# Binder substitutions against a putative Acidithiobacillus nucleotidyltransferase

Target sequence: MSTATEVVLQKMKADRLAVCRQLSEDYLQIAREKLLPSLIDLFDPDTIWVFGSVARRTATEDSDIDLLIVSGPGLDGVPWLKRQQMAMEAVTQTGMPFGCDIIVWTESEWKKEMRGCNGIQRECLRNNEVIYER

Starting minibinder: NNLSPQEYQDFYDEAKEQLAKFQAEFAEFSKDPKKSQLKFLREFERLLDRAERLLRQMEKDPDFDVNKVKDVMRQLFRVRYKVIIN

Co-folded model of the target and the binder:
């Protein structure tokens, strides 16, 4: 491979990374402005994490934003499926312009999943952005 | 009420089949919106109606891997939303 070819390939890679970074920042801003208030109202959360490609700054146009919510104690008696329905209804009512993958754990579920070395929990600890903290 | 292994497996298999079917068909939904989108939404609601009771029972019995089912259900919610915004 020629030196000129190597330079073109490195430039193309850098341009792609910059696009992914900007898109990831746009996703974060939209989530903070449009979705976050509804999630706070619904779940009284301890913490909301963003993880996955948006957090890594590698999002593409086909990416979802990945959120983990640790819900407040008022949600402890609400079954998982209902919490999932509530989160996805908030996404729908907000009119989010991209897909959202939302996990809502109670504090006890968070602790249980931490003991089980859940892959999602490990991803949040490794590559994350906290967008809300009580 | 005890959940049988067959009830778990039937629900898990059906949820996975619906997910795989709609993931494979998603590009066609986007190009040529048809009653296939409506059919998916109706099938998802049917799965959802069954899910609440089954998930509660799975959580009570450690012999069932409830996290596999939760993962599939989350992915179905994601696909449902992608259908809605197209």
């Amino acid at each position: 491979m020629s030196t000129a070819t190597e330079v073109v390939l490195q430039k193309m890679k850098a341009d792609r990374l910059a696009v992914c970074r900007q898109l990831s920042e746009d996703y974060l801003q939209i989530a903070r402005e449009k979705l976050l208030p509804s999630l706070i109202d619904l779940f009284d959360p301890d913490t909301i994490w963003v993880f996955g490609s948006v957090a890594r700054r590698t999002a593409t146009e086909d990416s979802d934003i990945d959120l983990l919510i640790v819900s407040g104690p008022g949600l402890d008696g609400v079954p998982w499926l209902k919490r999932q329905q509530m989160a996805m209804e908030a996404v729908t009512q907000t009119g989010m312009p991209f897909g959202c993958d939302i996990i809502v754990w109670t504090e006890s579920e968070w602790k249980k999943e931490m003991r089980g070395c859940n892959g999602i929990q490990r991803e949040c600890l490794r590559n994350n952005e906290v967008i809300y903290e009580r | 009420n005890n959940l049988s292994p067959q009830e778990y497996q039937d629900f898990y298999d059906e949820a996975k089949e619906q997910l795989a079917k709609f993931q494979a068909e998603f590009a066609e939904f986007s190009k040529d919106p048809k009653k296939s989108q409506l059919k998916f939404l109706r099938e998802f609601e049917r799965l959802l109606d069954r899910a609440e009771r089954l998930l509660r029972q799975m959580e009570k019995d450690p012999d069932f891997d409830v996290n596999k089912v939760k993962d599939v259900m989350r992915q179905l919610f994601r696909v449902r939303y992608k259908v809605i915004i197209n």

All structures and binding changes described here were computed predictions, not measurements.

## Step 1. Positions 63 and 73

With aspartate 63 changed to asparagine and methionine 73 to isoleucine, binding was predicted to improve. Ile73, in binder helix 3, lay against the target's Trp80 as methionine had, while loop position 63 had no lasting target contact before or after. Neither substitution could be credited alone, and both entered the working design.

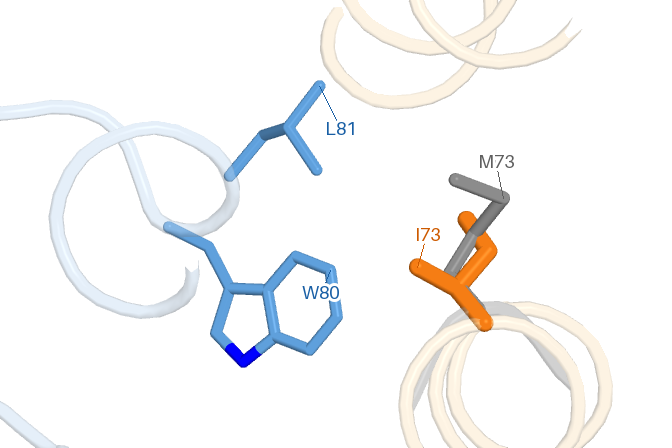
Methionine 73 to isoleucine, with the old side chain gray, the new one orange, and target Trp80 and Leu81 blue. Dashes in these pictures mark polar contacts in a single prediction; only those that persist from model to model count as bonds in the text.

## Step 2. Positions 45 and 77

After glutamate 45 to arginine and phenylalanine 77 to glutamine, the modelled complex weakened greatly and could not be placed reliably. Glu45 had lain outside the interface, whereas Phe77, in helix 3, had covered target Leu81, Gln84, Gln85 and Met88. Losing that broad nonpolar ring was the likelier cause.

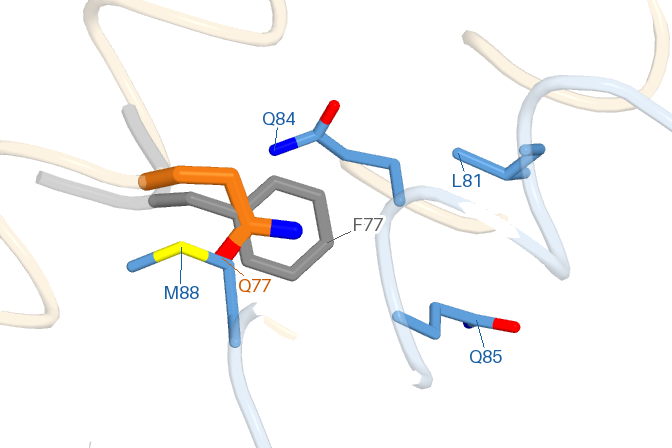
Phenylalanine 77 to glutamine, overlaid on the earlier pose, with target Leu81, Gln84, Gln85 and Met88.

## Step 3. Positions 73 and 77

Isoleucine 73 to methionine with phenylalanine 77 to histidine was predicted to be severely detrimental, again leaving the binding mode uncertain. Met73 had been compatible with the starting complex, so suspicion fell on histidine, a smaller, more polar ring for covering the target's Leu81 and Met88.

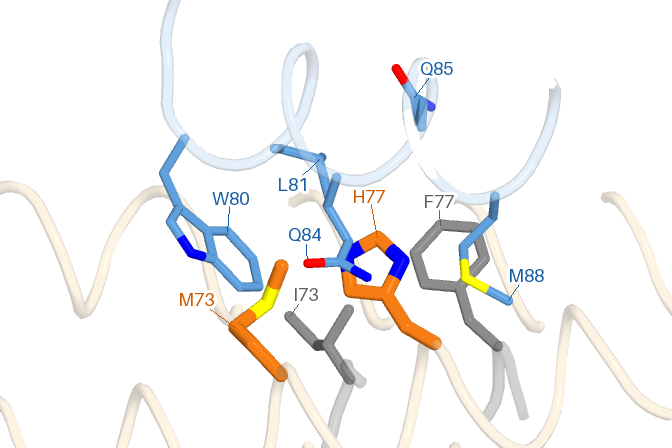
Phenylalanine 77 to histidine and isoleucine 73 to methionine, overlaid on the earlier pose, with target Trp80, Leu81 and Met88.

## Step 4. Positions 70 and 78

With lysine 70 changed to glutamine and arginine 78 to tyrosine, the target was expected to be held far more weakly. The binder shifted, although Gln70 still met target Trp80. Tyr78 touched the target's Asp64 and Asp101 but, being uncharged, lost the arginine's salt bridges to them, which probably contributed.

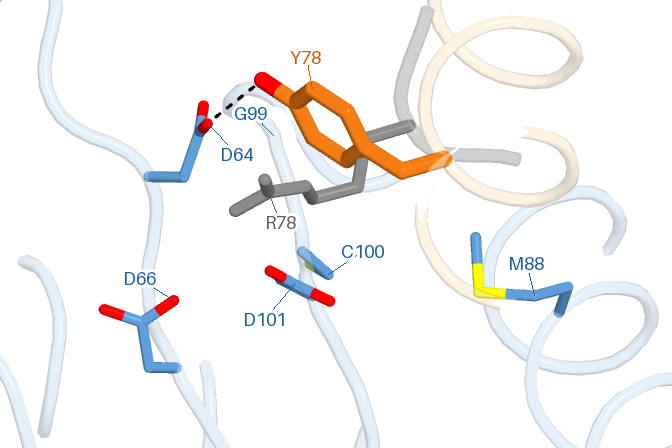
Arginine 78 to tyrosine, with target Asp64, Cys100 and Asp101.

## Step 5. Position 68

The lysine 68 to phenylalanine variant looked, in prediction, like a worse binder than the working design. Neither side chain at this helix 3 position engaged the target. Contacts elsewhere were both gained and lost, offering no clear explanation.

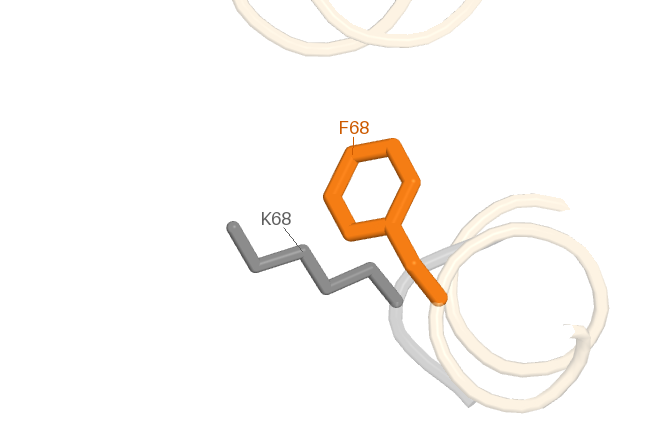
Lysine 68 to phenylalanine, with no target residue close enough to draw.

## Step 6. Position 70

When lysine 70 was changed to tryptophan, predicted binding improved. Lysine had touched only the target's Trp80, while the larger indole also reached Ile103 and Arg115. The binder shifted, bringing Phe11 and Gln18 of helix 1 onto the target and easing helix 2 away, so the gain may have reflected the new seating as much as the ring. Trp70 joined the working design.

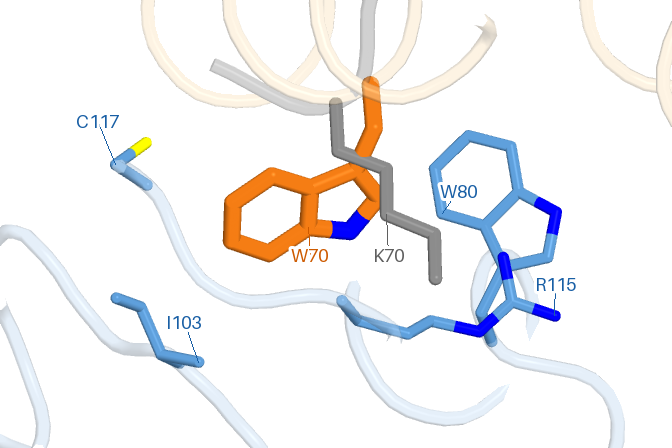
Lysine 70 to tryptophan, with target Trp80, Ile103 and Arg115.

## Step 7. Position 11

Following phenylalanine 11 to tyrosine, the modelled complex stayed about as strong as before. Both rings rested against target Trp80, and the added hydroxyl apparently offered little. Phe11 was retained.

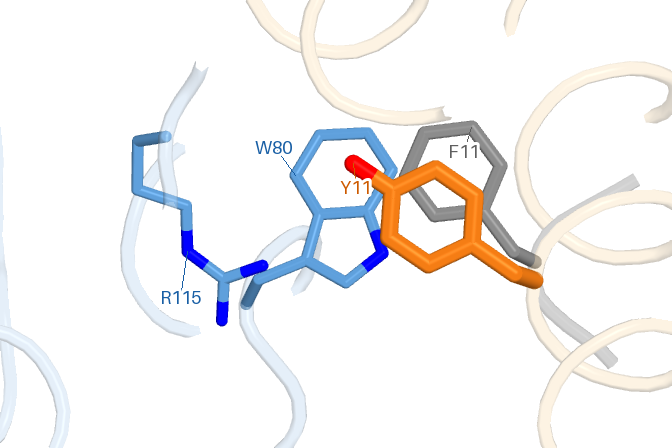
Phenylalanine 11 to tyrosine, with target Trp80 and Arg115.

## Step 8. Positions 2 and 11

Asparagine 2 to arginine with phenylalanine 11 to tryptophan was computed to be highly detrimental, yielding no dependable arrangement. Asn2 had sat in a loop without steady target contact. Tryptophan may have been too bulky beside the target's Trp80, although its effect was not isolated.

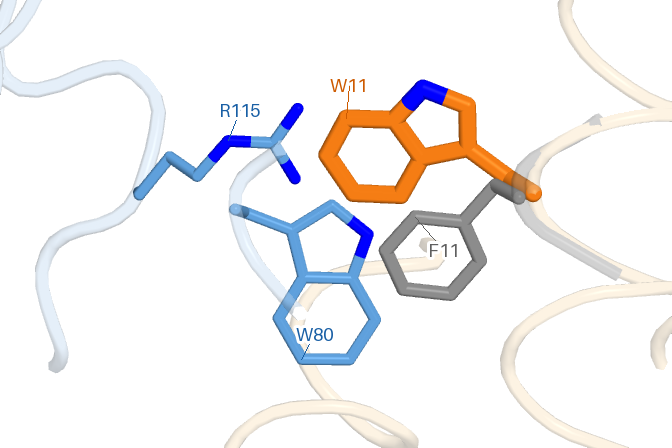
Phenylalanine 11 to tryptophan, overlaid on the earlier pose, with target Trp80 and Arg115.

## Step 9. Positions 11 and 78

Once phenylalanine 11 and arginine 78 were each changed to methionine, the predicted hold on the target became far weaker and the binder's placement uncertain. The pair removed an aromatic partner of target Trp80 and the charge that bridged to target Asp64. Either loss could have been responsible.

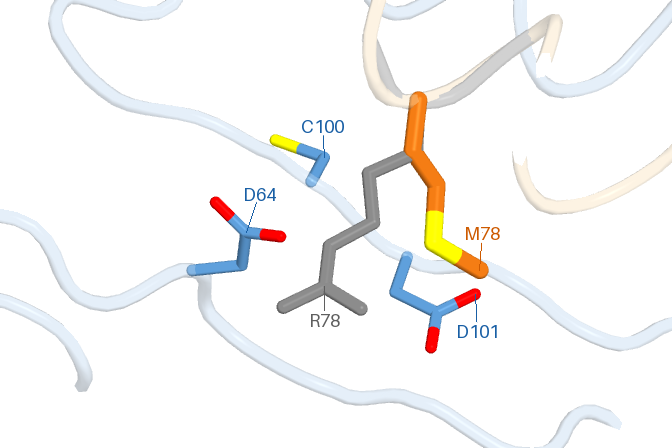
Arginine 78 to methionine, overlaid on the earlier pose, with target Asp64, Cys100 and Asp101.

## Step 10. Positions 14 and 77

The variant carrying glutamate 14 to glutamine and phenylalanine 77 to tryptophan was predicted to bind better than the working design. Glu14, in helix 1, had only grazed the target, whereas Gln14 settled against its Pro79. Trp77 kept target Gln84, Gln85 and Met88 but left Leu81, which the binder's Phe11 and Ile73 now met. A neutral amide and a larger ring plausibly suited these uncharged surfaces, though their effects were not separated. Both were carried forward.

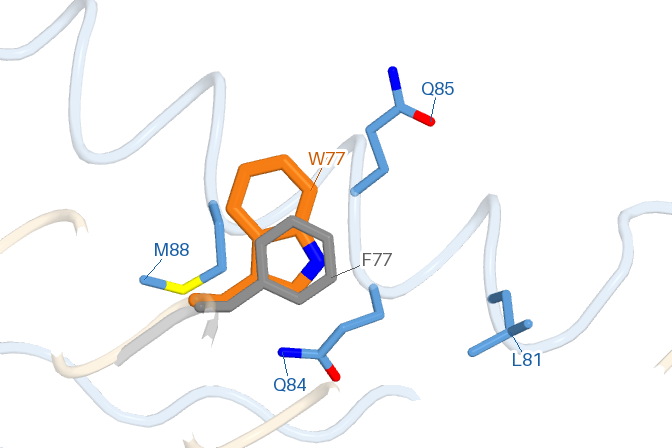
Phenylalanine 77 to tryptophan, with target Leu81, Gln84, Gln85 and Met88.

## Step 11. Position 84

With isoleucine 84 changed to glutamate, binding was expected to be poorer. Both side chains, near the end of helix 3, only brushed target Thr92. A charge at this margin may have been unfavorable, but the contacts did not establish why.

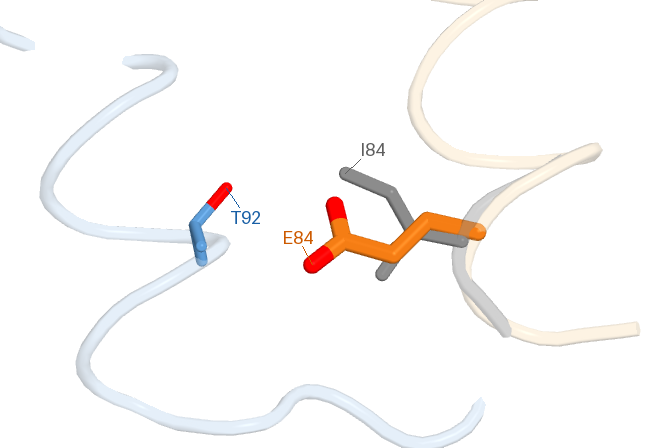
Isoleucine 84 to glutamate, with target Thr92.

## Step 12. Positions 1 and 50

After asparagine 1 to glutamine and arginine 50 to lysine, the computed strength of the complex was essentially unchanged. Both substitutions were conservative and lay outside the interface, at the chain's start and in helix 2. Neither was kept.

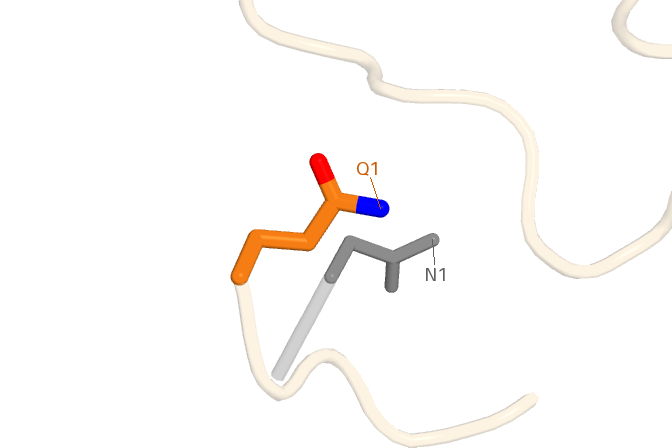
Asparagine 1 to glutamine, with no target residue within drawing range.

## Step 13. Positions 1 and 70

Asparagine 1 to glutamine with tryptophan 70 to lysine was predicted to be of little consequence. Position 1 remained uninvolved. Lys70 kept target Trp80 but lost Ile103, while the binder's Ile73 regained Trp80. The indole's earlier advantage therefore seemed to depend on context, perhaps fading after step 10. The working design was unchanged.

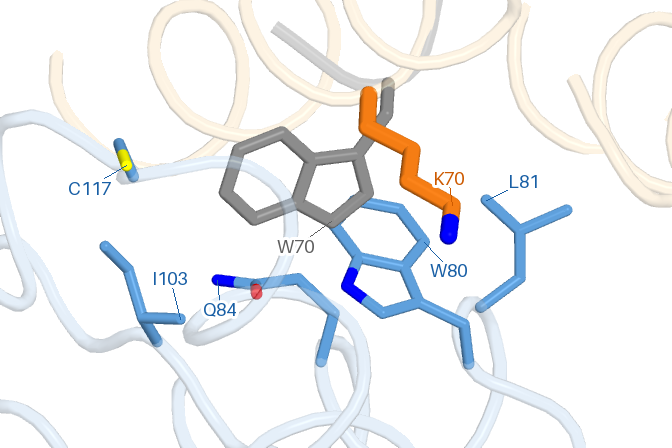
Tryptophan 70 to lysine, with target Trp80 and Ile103.

## Step 14. Position 43

With glutamate 43 changed to arginine, the target was expected to be held about equally tightly. Neither residue engaged it from this helix 2 position, which probably explained why reversing the charge mattered little. Glu43 stayed.

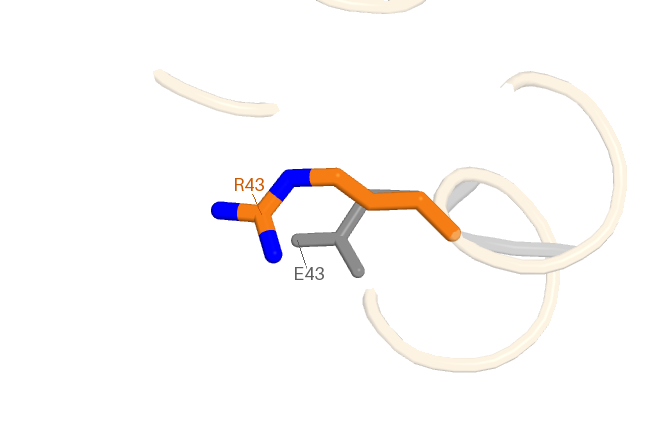
Glutamate 43 to arginine, with no target residue near enough to show.

## Step 15. Positions 18 and 81

The variant combining glutamine 18 to arginine and tyrosine 81 to alanine looked far worse in prediction, with no trustworthy binding mode. Gln18 had only skimmed target Gln85. The binder's Tyr81, however, had lain against target Val91, Thr92 and Met96 and hydrogen-bonded to the Met96 backbone. Alanine could replace neither ring nor hydroxyl, making it the likelier cause.

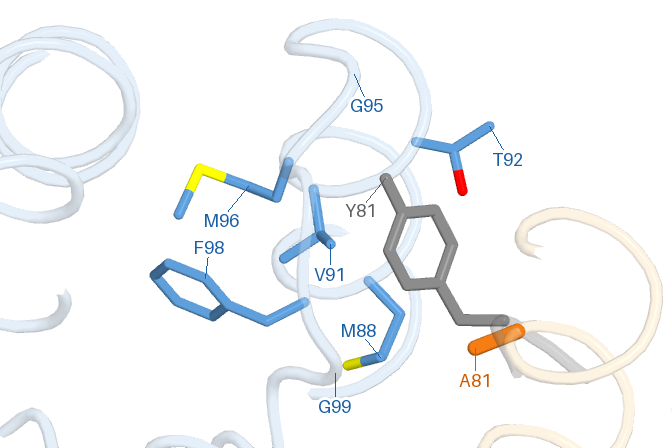
Tyrosine 81 to alanine, with target Val91, Thr92 and Met96.

## Step 16. Positions 2 and 15

When asparagine 2 and alanine 15 were each changed to glycine, predicted binding was comparable. Position 2 stayed clear of the target, and position 15, in helix 1, hardly reached target Leu81 with or without its methyl group. Neither glycine was adopted.

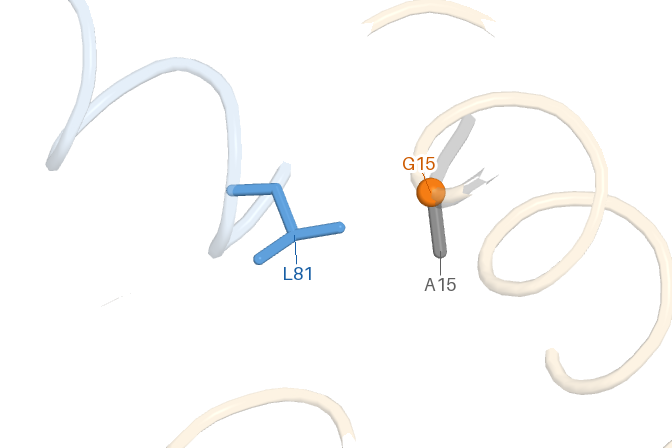
Alanine 15 to glycine, with target Leu81.

## Step 17. Positions 11 and 78

Following phenylalanine 11 to lysine and arginine 78 to leucine, the modelled complex weakened sharply and its geometry became unreliable. A charged chain replaced the ring that had met target Trp80 and Leu81, and a nonpolar one replaced the partner of target Asp64. Both were plausible mismatches.

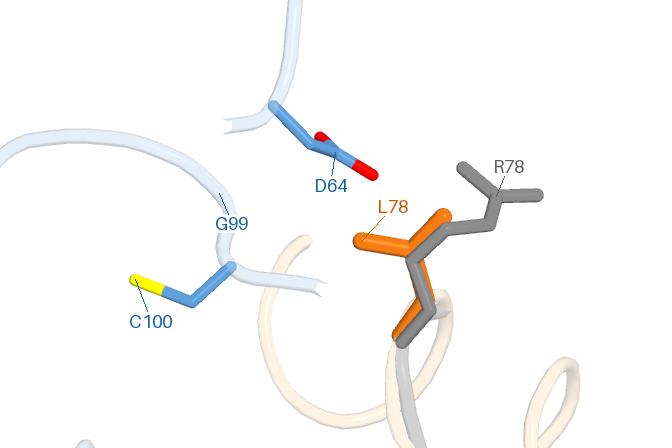
Arginine 78 to leucine, overlaid on the earlier pose, with target Asp64, Gly99 and Cys100.

## The final design and the target's preferences

The best design was that of step 10, carrying Gln14, Asn63, Trp70, Ile73 and Trp77. It had a confidently modelled interface and was predicted to bind far better than the starting design.

Final sequence: NNLSPQEYQDFYDQAKEQLAKFQAEFAEFSKDPKKSQLKFLREFERLLDRAERLLRQMEKDPNFDVNKVWDVIRQLWRVRYKVIIN

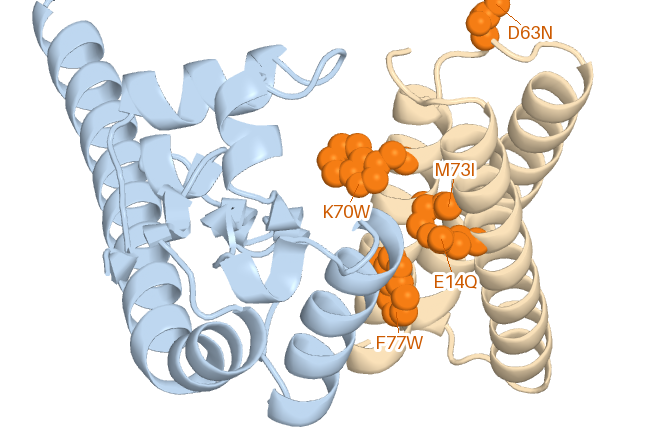
The final complex, with the target pale blue, the binder pale orange, and side chains differing from the start as orange spheres.

The predictions favored an interface carried by binder helix 3: a large hydrophobic aromatic at 77 against target Gln84, Gln85 and Met88, and tyrosine at 81 against target Val91, Thr92 and Met96. They also favored positive charge facing the target's aspartates, with Arg74 pairing with Asp101, and Arg78 and Lys82 with Asp64. Positions 74 and 82 were never varied, nor was Ile85, which met target Phe98.

Around the target's Pro79, Trp80 and Leu81, the preferred binder residues were phenylalanine or tyrosine at 11, glutamine at 14, isoleucine at 73 and tryptophan at 70, although lysine ultimately served about as well at 70.

The predictions disfavored phenylalanine at 68 and glutamate at 84. On the evidence of paired substitutions only, they also argued against glutamine or histidine at 77, alanine at 81, uncharged residues at 78, and tryptophan, methionine or lysine at 11.